# A nanobody against a stress-response A/B barrel protein

A tyrosine sits midway along the strand that runs through this binding site, beside a helix that mixes small alanines with acidic side chains. The target is a stress-response A/B barrel domain-containing protein from Alphaproteobacteria. The structures and binding effects described here may be plausible, but all are computed and none is measured.

Target sequence: MLKHCVFVDFQPQYTQEERDAVLAGFAEVAADVPGMLDYCFGPNLDFENKSPAYRDGFVVTFENRDALLAYANHPHHMALGARMVAMCNGGYDGIIVFDLSV

Starting nanobody: DVQLVESGGGSVQAGGSLRLSCAASGRTSGIPIAAWFRQAPGKEREFVVAIHLREGKTSYADSVKGRFTISVDNAKDTVYLQMNSLKPEDTAVYYCAALVQGLNPRRFRMYWGLGTQVTVSS

Modelled complex:
Amino acid sequence: MLKHCVFVDFQPQYTQEERDAVLAGFAEVAADVPGMLDYCFGPNLDFENKSPAYRDGFVVTFENRDALLAYANHPHHMALGARMVAMCNGGYDGIIVFDLSV
Amino acid sequence: DVQLVESGGGSVQAGGSLRLSCAASGRTSGIPIAAWFRQAPGKEREFVVAIHLREGKTSYADSVKGRFTISVDNAKDTVYLQMNSLKPEDTAVYYCAALVQGLNPRRFRMYWGLGTQVTVSS
């Protein structure tokens, strides 16, 4: 089982509502991909002051690597990903990803 | 939190029809998307169709377009899959699935039924 963890350095002009709308959209891609189990997202509270640049993040739970790859290659995911990248400081460089085996 | 029960599976000759039902129970008011998936023996589970329950928008896998139709009875919290012009390659266990938005609107979870067998003989 995999946790696909994505953290995002959103540009400051985007409101929480705008960020939530983009991040919630990834949940809908999941309905088209076998092996996606759950999805959550939200603002980074950064209680230990370790990651202030990353305003928000999301975590997707997948059964296996094939499910993660199907999700990543889904046309709706690619479109939402491009939108999210356009909203980041530094584009793609504003996104950090952890893939955890659990 | 949500339970899904499929019914209506069975055996049919090629060219025949079947109608699958998926009854949802529990906290059903938070379901934005319902879907059908299938898994043939020795193959990966694959997407068949989804319906966005708020908009009524549907999305079909290419292999079933024009043959399968998804529909919903909101009063009964039930989703249907009408399968026409069935082919032997449609033989699989069919799973109902629902994407459920939690009480926290930033949380989503997929719920799955146990599946119903569909067998199409040539």

Numbering runs sequentially along each chain, without an antibody scheme. The nanobody's CDR3 forms backbone hydrogen bonds with target L37, Y39 and F41, while its framework residues F37 and F47 rest against target D32. Each variant is compared with the parent, the best design up to that point. Substitutions are always in the binder.

## CDR1, CDR2 and the acidic helix

The first variant is H52R+L103I. In CDR2, H52 only grazes target E28, and in CDR3, L103 has no lasting contact. The pair is computed to be favorable and becomes the parent. R52 forms a salt bridge with E28 while I103 stays out of contact, so the charge pairing is the likelier contributor.

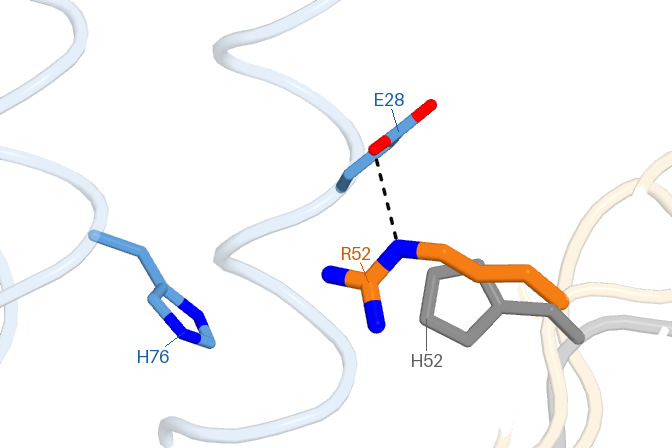
H52R beside target E28 and H76, with the old side chain in gray, the new one in orange and the target's residues in blue. Throughout, dashed lines are the polar contacts of just the one model drawn; some don't hold up in repeat predictions, and the text doesn't count them.

R52Y+R107S replaces that salt-bridging arginine and a CDR3 arginine that leans on target C40. This variant is expected to be a weaker binder and is set aside. Y52 lies against target E28 and hydrogen-bonds to target D32, S107 merely brushes target Y39 and C40, and binder F37 loses touch with target V33. With contacts both gained and lost, the cause is unclear.

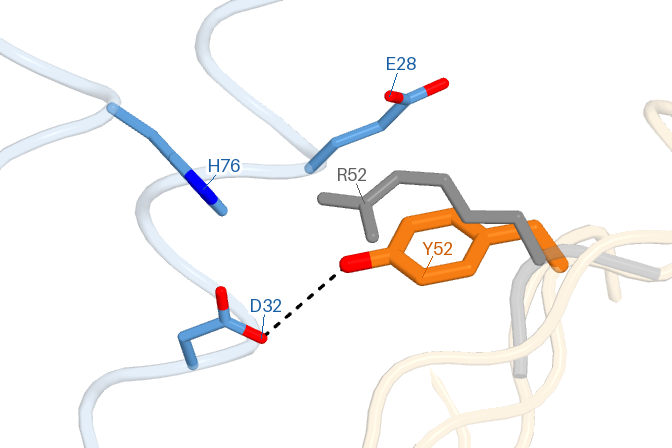
R52Y with target E28, D32 and H76.

I33N+R106F alters both ends of the interface. I33 in CDR1 rests on target E28 and A31, while R106 in CDR3 forms a salt bridge with target D20, bonds to the F41 backbone and lies along F41 and P43. The result is computed to be strongly unfavorable, with no reliable placement of the nanobody. Burying a polar amide and removing the charge that meets D20 could each be costly.

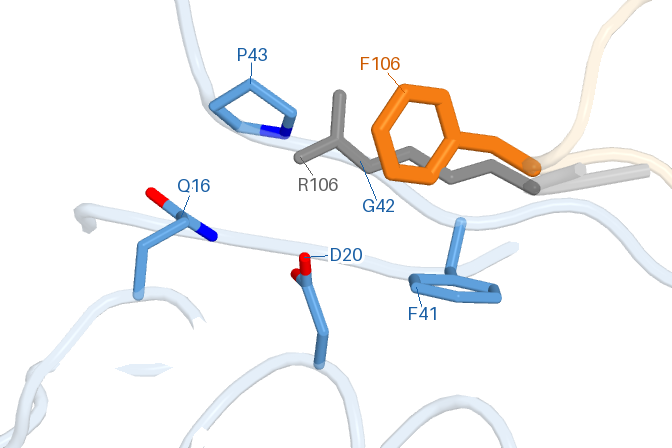
R106F with target D20, F41 and P43.

I33V+R52Y shortens the side chain over target E28 and A31 and again replaces the arginine paired with E28. A stronger binder is expected, and both substitutions carry forward. Binder V33 keeps the isoleucine's contacts, and Y52 again meets target E28 and D32. Binder P32 now reaches E28 and binder L99 reaches E28 and A31, although binder F47 leaves A31 and M110 leaves target A30. Since R52Y also appears in a weaker variant, the smaller valine may be what lets the loops settle against the helix.

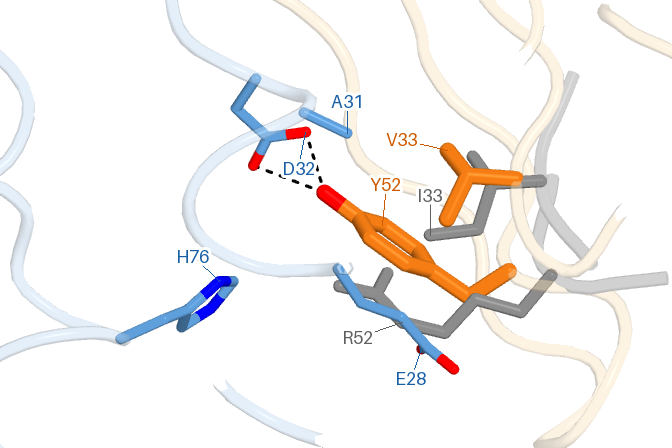
R52Y and I33V with target E28, A31 and D32.

## CDR3 between the helix and the strand

Y52N+R106M changes the tyrosine touching target E28 and D32 and the arginine paired with target D20. It is expected to be a much weaker binder, so the parent stays. N52 hydrogen-bonds to E28 but loses D32. M106 keeps the backbone bond to target F41 and the packing against F41 and P43, but cannot form the salt bridge. This suggests that a long side chain at 106 is not enough without its charge, though position 52 changes too.

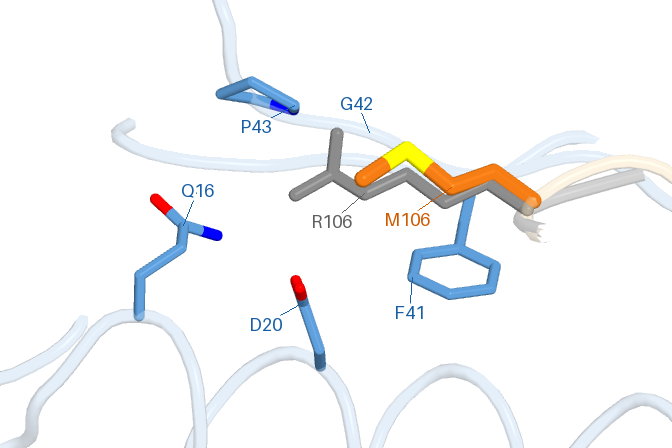
R106M with target D20, F41 and P43.

In Y52T+L99R, the same tyrosine changes along with the CDR3 leucine that covers target A27, E28 and A31. The combination is computed to be very unfavorable and is dropped. No dependable complex emerges. Despite the acid nearby, L99 sits largely over alanine methyl groups, which probably make a poor setting for a charged side chain.

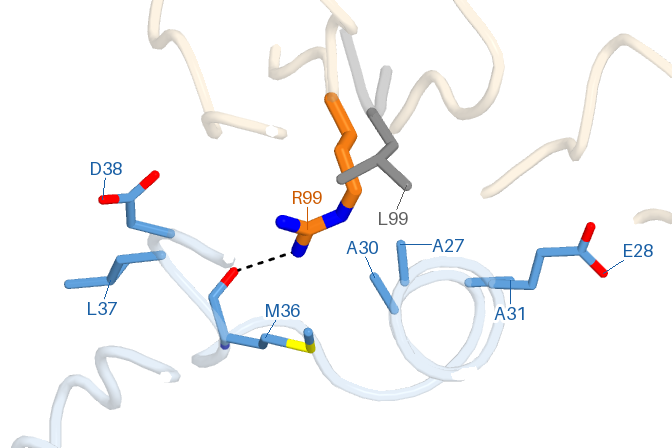
L99R with target A27, E28, A31 and L37.

L99S+R106Y takes that leucine off the helix and the arginine away from target D20. The expectation is a far weaker binder, and the parent stands. Its position on the target is uncertain. Serine would cover little of the alanine patch, and tyrosine cannot supply a salt bridge.

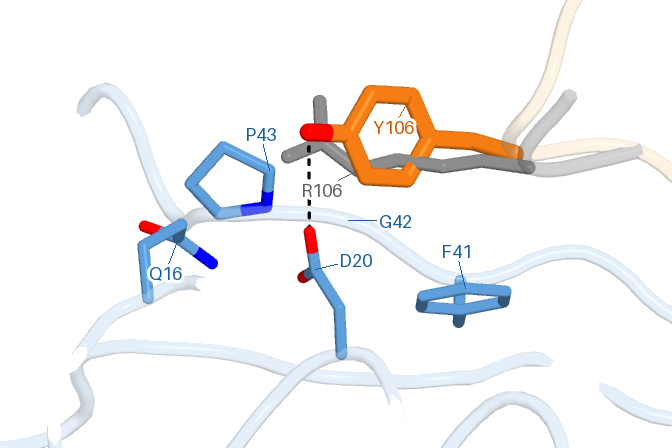
R106Y with target D20, F41 and P43.

R54N+R106L replaces a CDR2 arginine that only skims target E28, together with the arginine bridging to target D20. This too is computed to be strongly unfavorable and is not kept. There is no trustworthy pose to inspect, but R106 has much more contact to lose, making it the likelier cause.

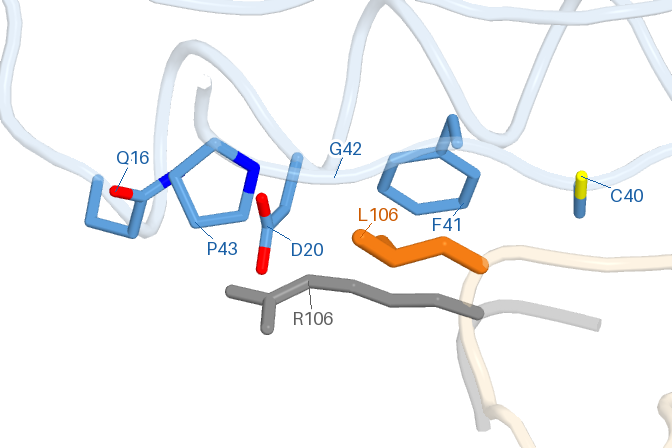
R106L, laid onto the parent's pose, with target D20, F41 and P43.

L99I+R106Y puts an isomer of leucine over target A27, E28 and A31, and a tyrosine in place of the partner of target D20. The variant is expected to be a much weaker binder and is discarded. Its binding mode is unresolved. Even with a conservative companion, replacing R106 fares badly, which again points to its charge, although isoleucine's different branching could also matter.

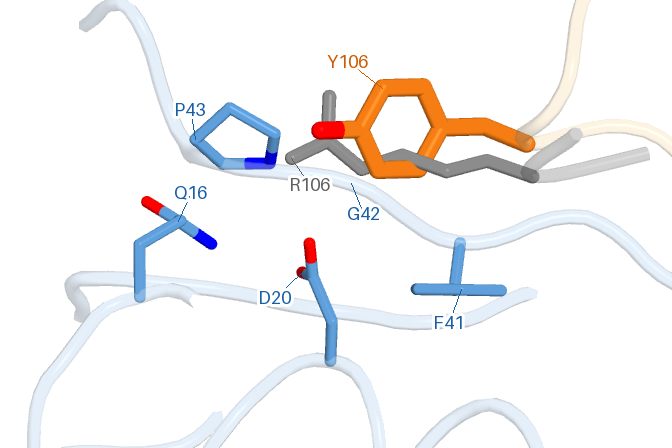
R106Y with target Q16, D20, F41 and P43.

## The strand backbone and the alanine patch

R54F+R109P changes the arginine at the fringe of target E28 and a CDR3 arginine lying against target D38. The computed effect is highly unfavorable, leaving the parent in place. No convincing complex is found. Position 109 lies between binder F108 and M110, which both bond to the target's backbone, so a rigid proline may distort that pairing.

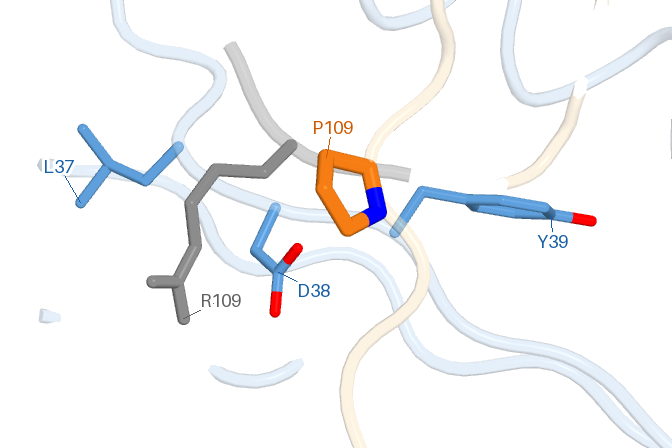
R109P with target L37, D38 and Y39.

V33I+M110A restores the original CDR1 isoleucine over target E28 and A31. It also trims M110, which touches target A31 and M36 and bonds to the L37 backbone. A far weaker binder is expected, and neither substitution is kept. The nanobody cannot be placed reliably. Earlier parents dock with I33, so the lost methionine packing is the more probable explanation.

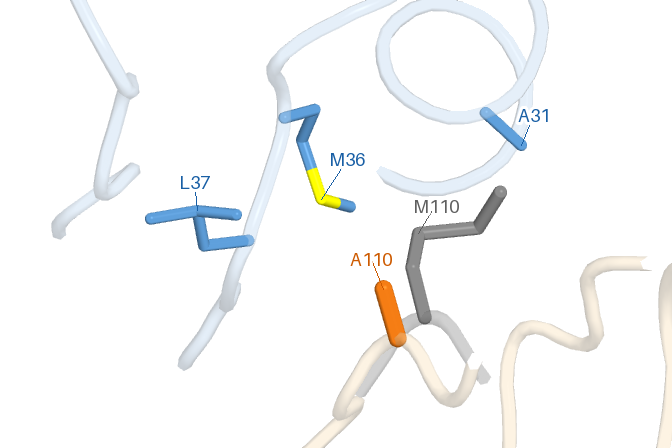
M110A with target A31, M36 and L37.

P32R+Y52G replaces a CDR1 proline resting on target E28 and removes the ring that meets target E28 and D32. The pair is computed to be about neutral, and the parent is retained. R32 makes only glancing contact with E28, and G52 makes no consistent contact. Unless the arginine compensates, Y52 seems dispensable, which shifts suspicion for the Y52N and Y52T variants toward R106M and L99R.

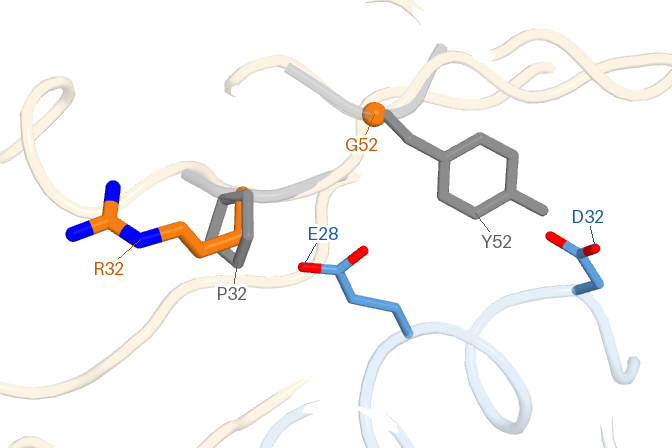
Y52G and P32R with target E28 and D32.

V33F+L99Y puts aromatic rings at two binder positions that share target E28 and A31, with L99 also touching A27. This is computed to be very unfavorable and goes no further. No clear pose results, perhaps because the rings crowd a space suited to smaller aliphatic side chains.

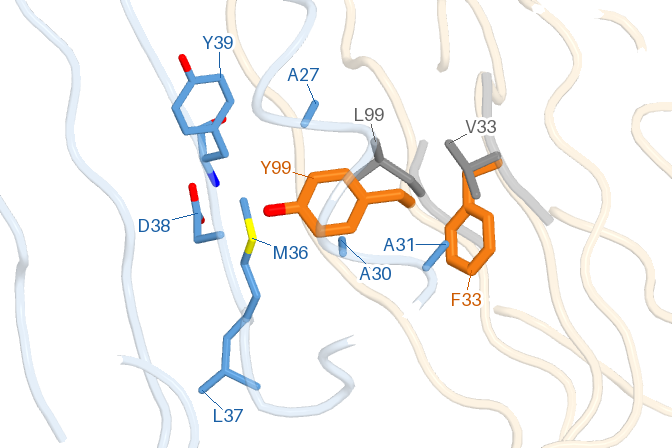
L99Y and V33F with target A27, A30, A31 and L37.

## The rim and core of the interface

P32V+R107S changes the proline against target E28 and an arginine that, in this parent, only brushes target Y39 and C40. The variant is expected to be a stronger binder and becomes the parent. V32 touches E28 lightly, and S107 remains at the fringe of Y39 and C40. These contacts do not explain the gain, and R107S also appears in an earlier, weaker variant.

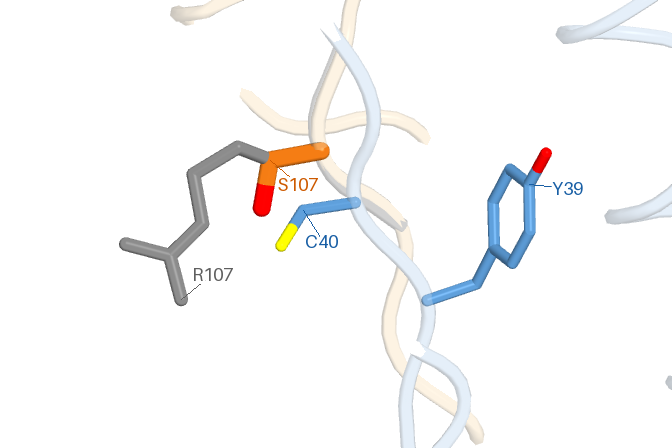
R107S with target Y39 and C40.

L99K+M110Y replaces the leucine over target A27, E28 and A31 and the methionine against target A31 and M36. It is computed to be strongly unfavorable and is rejected. The docking is too uncertain to read, but a charge and a bulky ring would both enter a patch otherwise filled by flexible, nonpolar side chains.

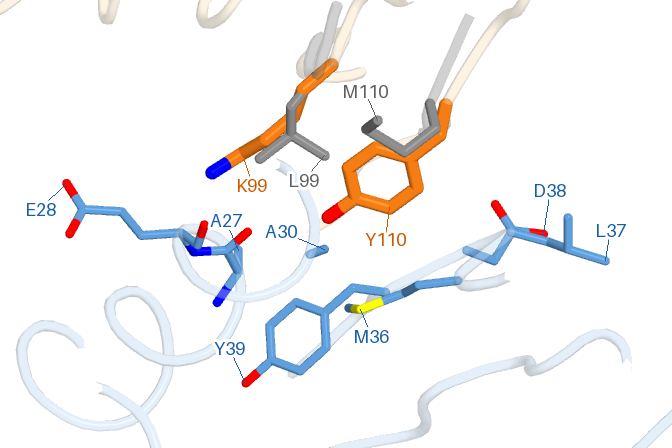
M110Y and L99K with target A27, E28, M36 and L37.

V33T+A50Y alters the binder valine now resting on target E28 and a CDR2 alanine just within reach of target D32. A much weaker binder is expected, so the parent holds. T33 touches target A31 instead, and Y50 lies against D32, which binder F37 and F47 both lose. Binder L99 and M110 gain contact with target M36 and L37 respectively, and binder E44 moves away from the like-charged target D66. The tyrosine may be wedging the framework off the target.

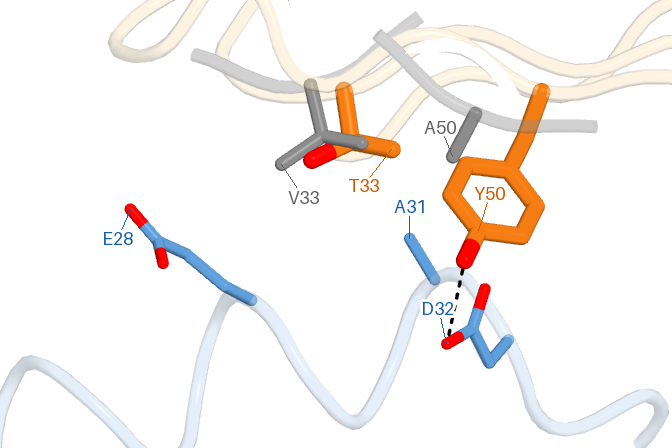
V33T and A50Y with target E28, A31 and D32.

S107Y+F108W enlarges the serine beside target Y39 and C40, and the phenylalanine that contacts target A27, Y39 and F41 and bonds to the Y39 backbone. The pair is computed to be highly unfavorable and is not adopted. Y107 hydrogen-bonds to target D38 and lies against D38 and C40. W108 keeps A27 and Y39, including the backbone bond, but loses F41. The larger ring may fit poorly between helix and strand, though either substitution could be responsible.

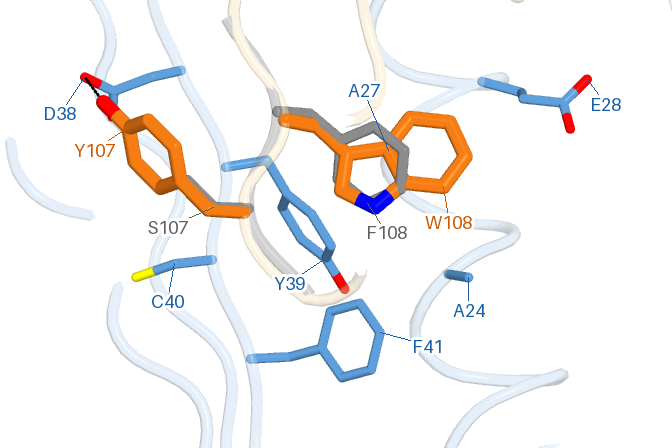
F108W and S107Y with target A27, D38, Y39, C40 and F41.

## The whole interface

The best design carries P32V+I33V+H52Y+L103I+R107S. It is expected to be a far stronger binder than the starting nanobody, and its interface is modelled with confidence.

Final nanobody: DVQLVESGGGSVQAGGSLRLSCAASGRTSGIVVAAWFRQAPGKEREFVVAIYLREGKTSYADSVKGRFTISVDNAKDTVYLQMNSLKPEDTAVYYCAALVQGINPRSFRMYWGLGTQVTVSS

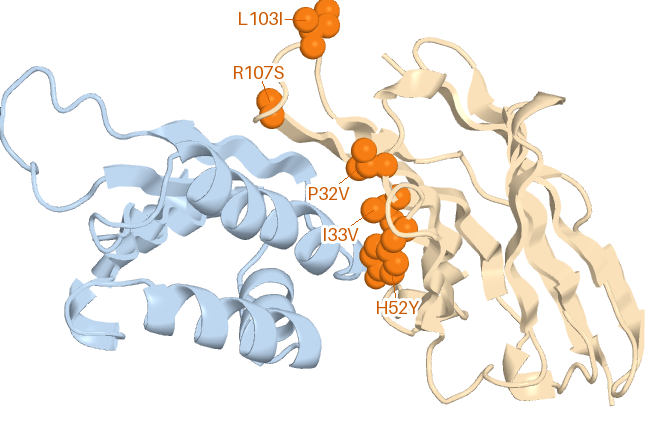
The final complex, with the target in pale blue, the binder in pale orange and the side chains that differ from the start as orange spheres.

## What this target wants

The predictions favor a CDR3 that pairs with the backbone of target L37, Y39 and F41 and keeps its original core side chains. Binder position 106 favors arginine, reaching target D20; every variant with an uncharged replacement is expected to be a much weaker binder. Binder F108 fits against target A27, Y39 and F41, while L99 and M110 give nonpolar cover to the patch around target A27, A31 and M36. Because substitutions come in pairs, each of these preferences is an inference.

On the helix, the predictions favor a compact, nonpolar valine at binder position 33 and a small residue at 50 that leaves framework F37 and F47 against target D32. Binder positions 32 and 52 appear more permissive. In the final design, target E28 forms a salt bridge with binder R54, and two like-charge pairs remain untested: binder E55 near E28 and binder E44 near target D66.

The predictions argue against polar, charged or aromatic side chains at binder positions 33 and 99, proline at 109, shrinking or enlarging M110, and added bulk at 50, 107 and 108.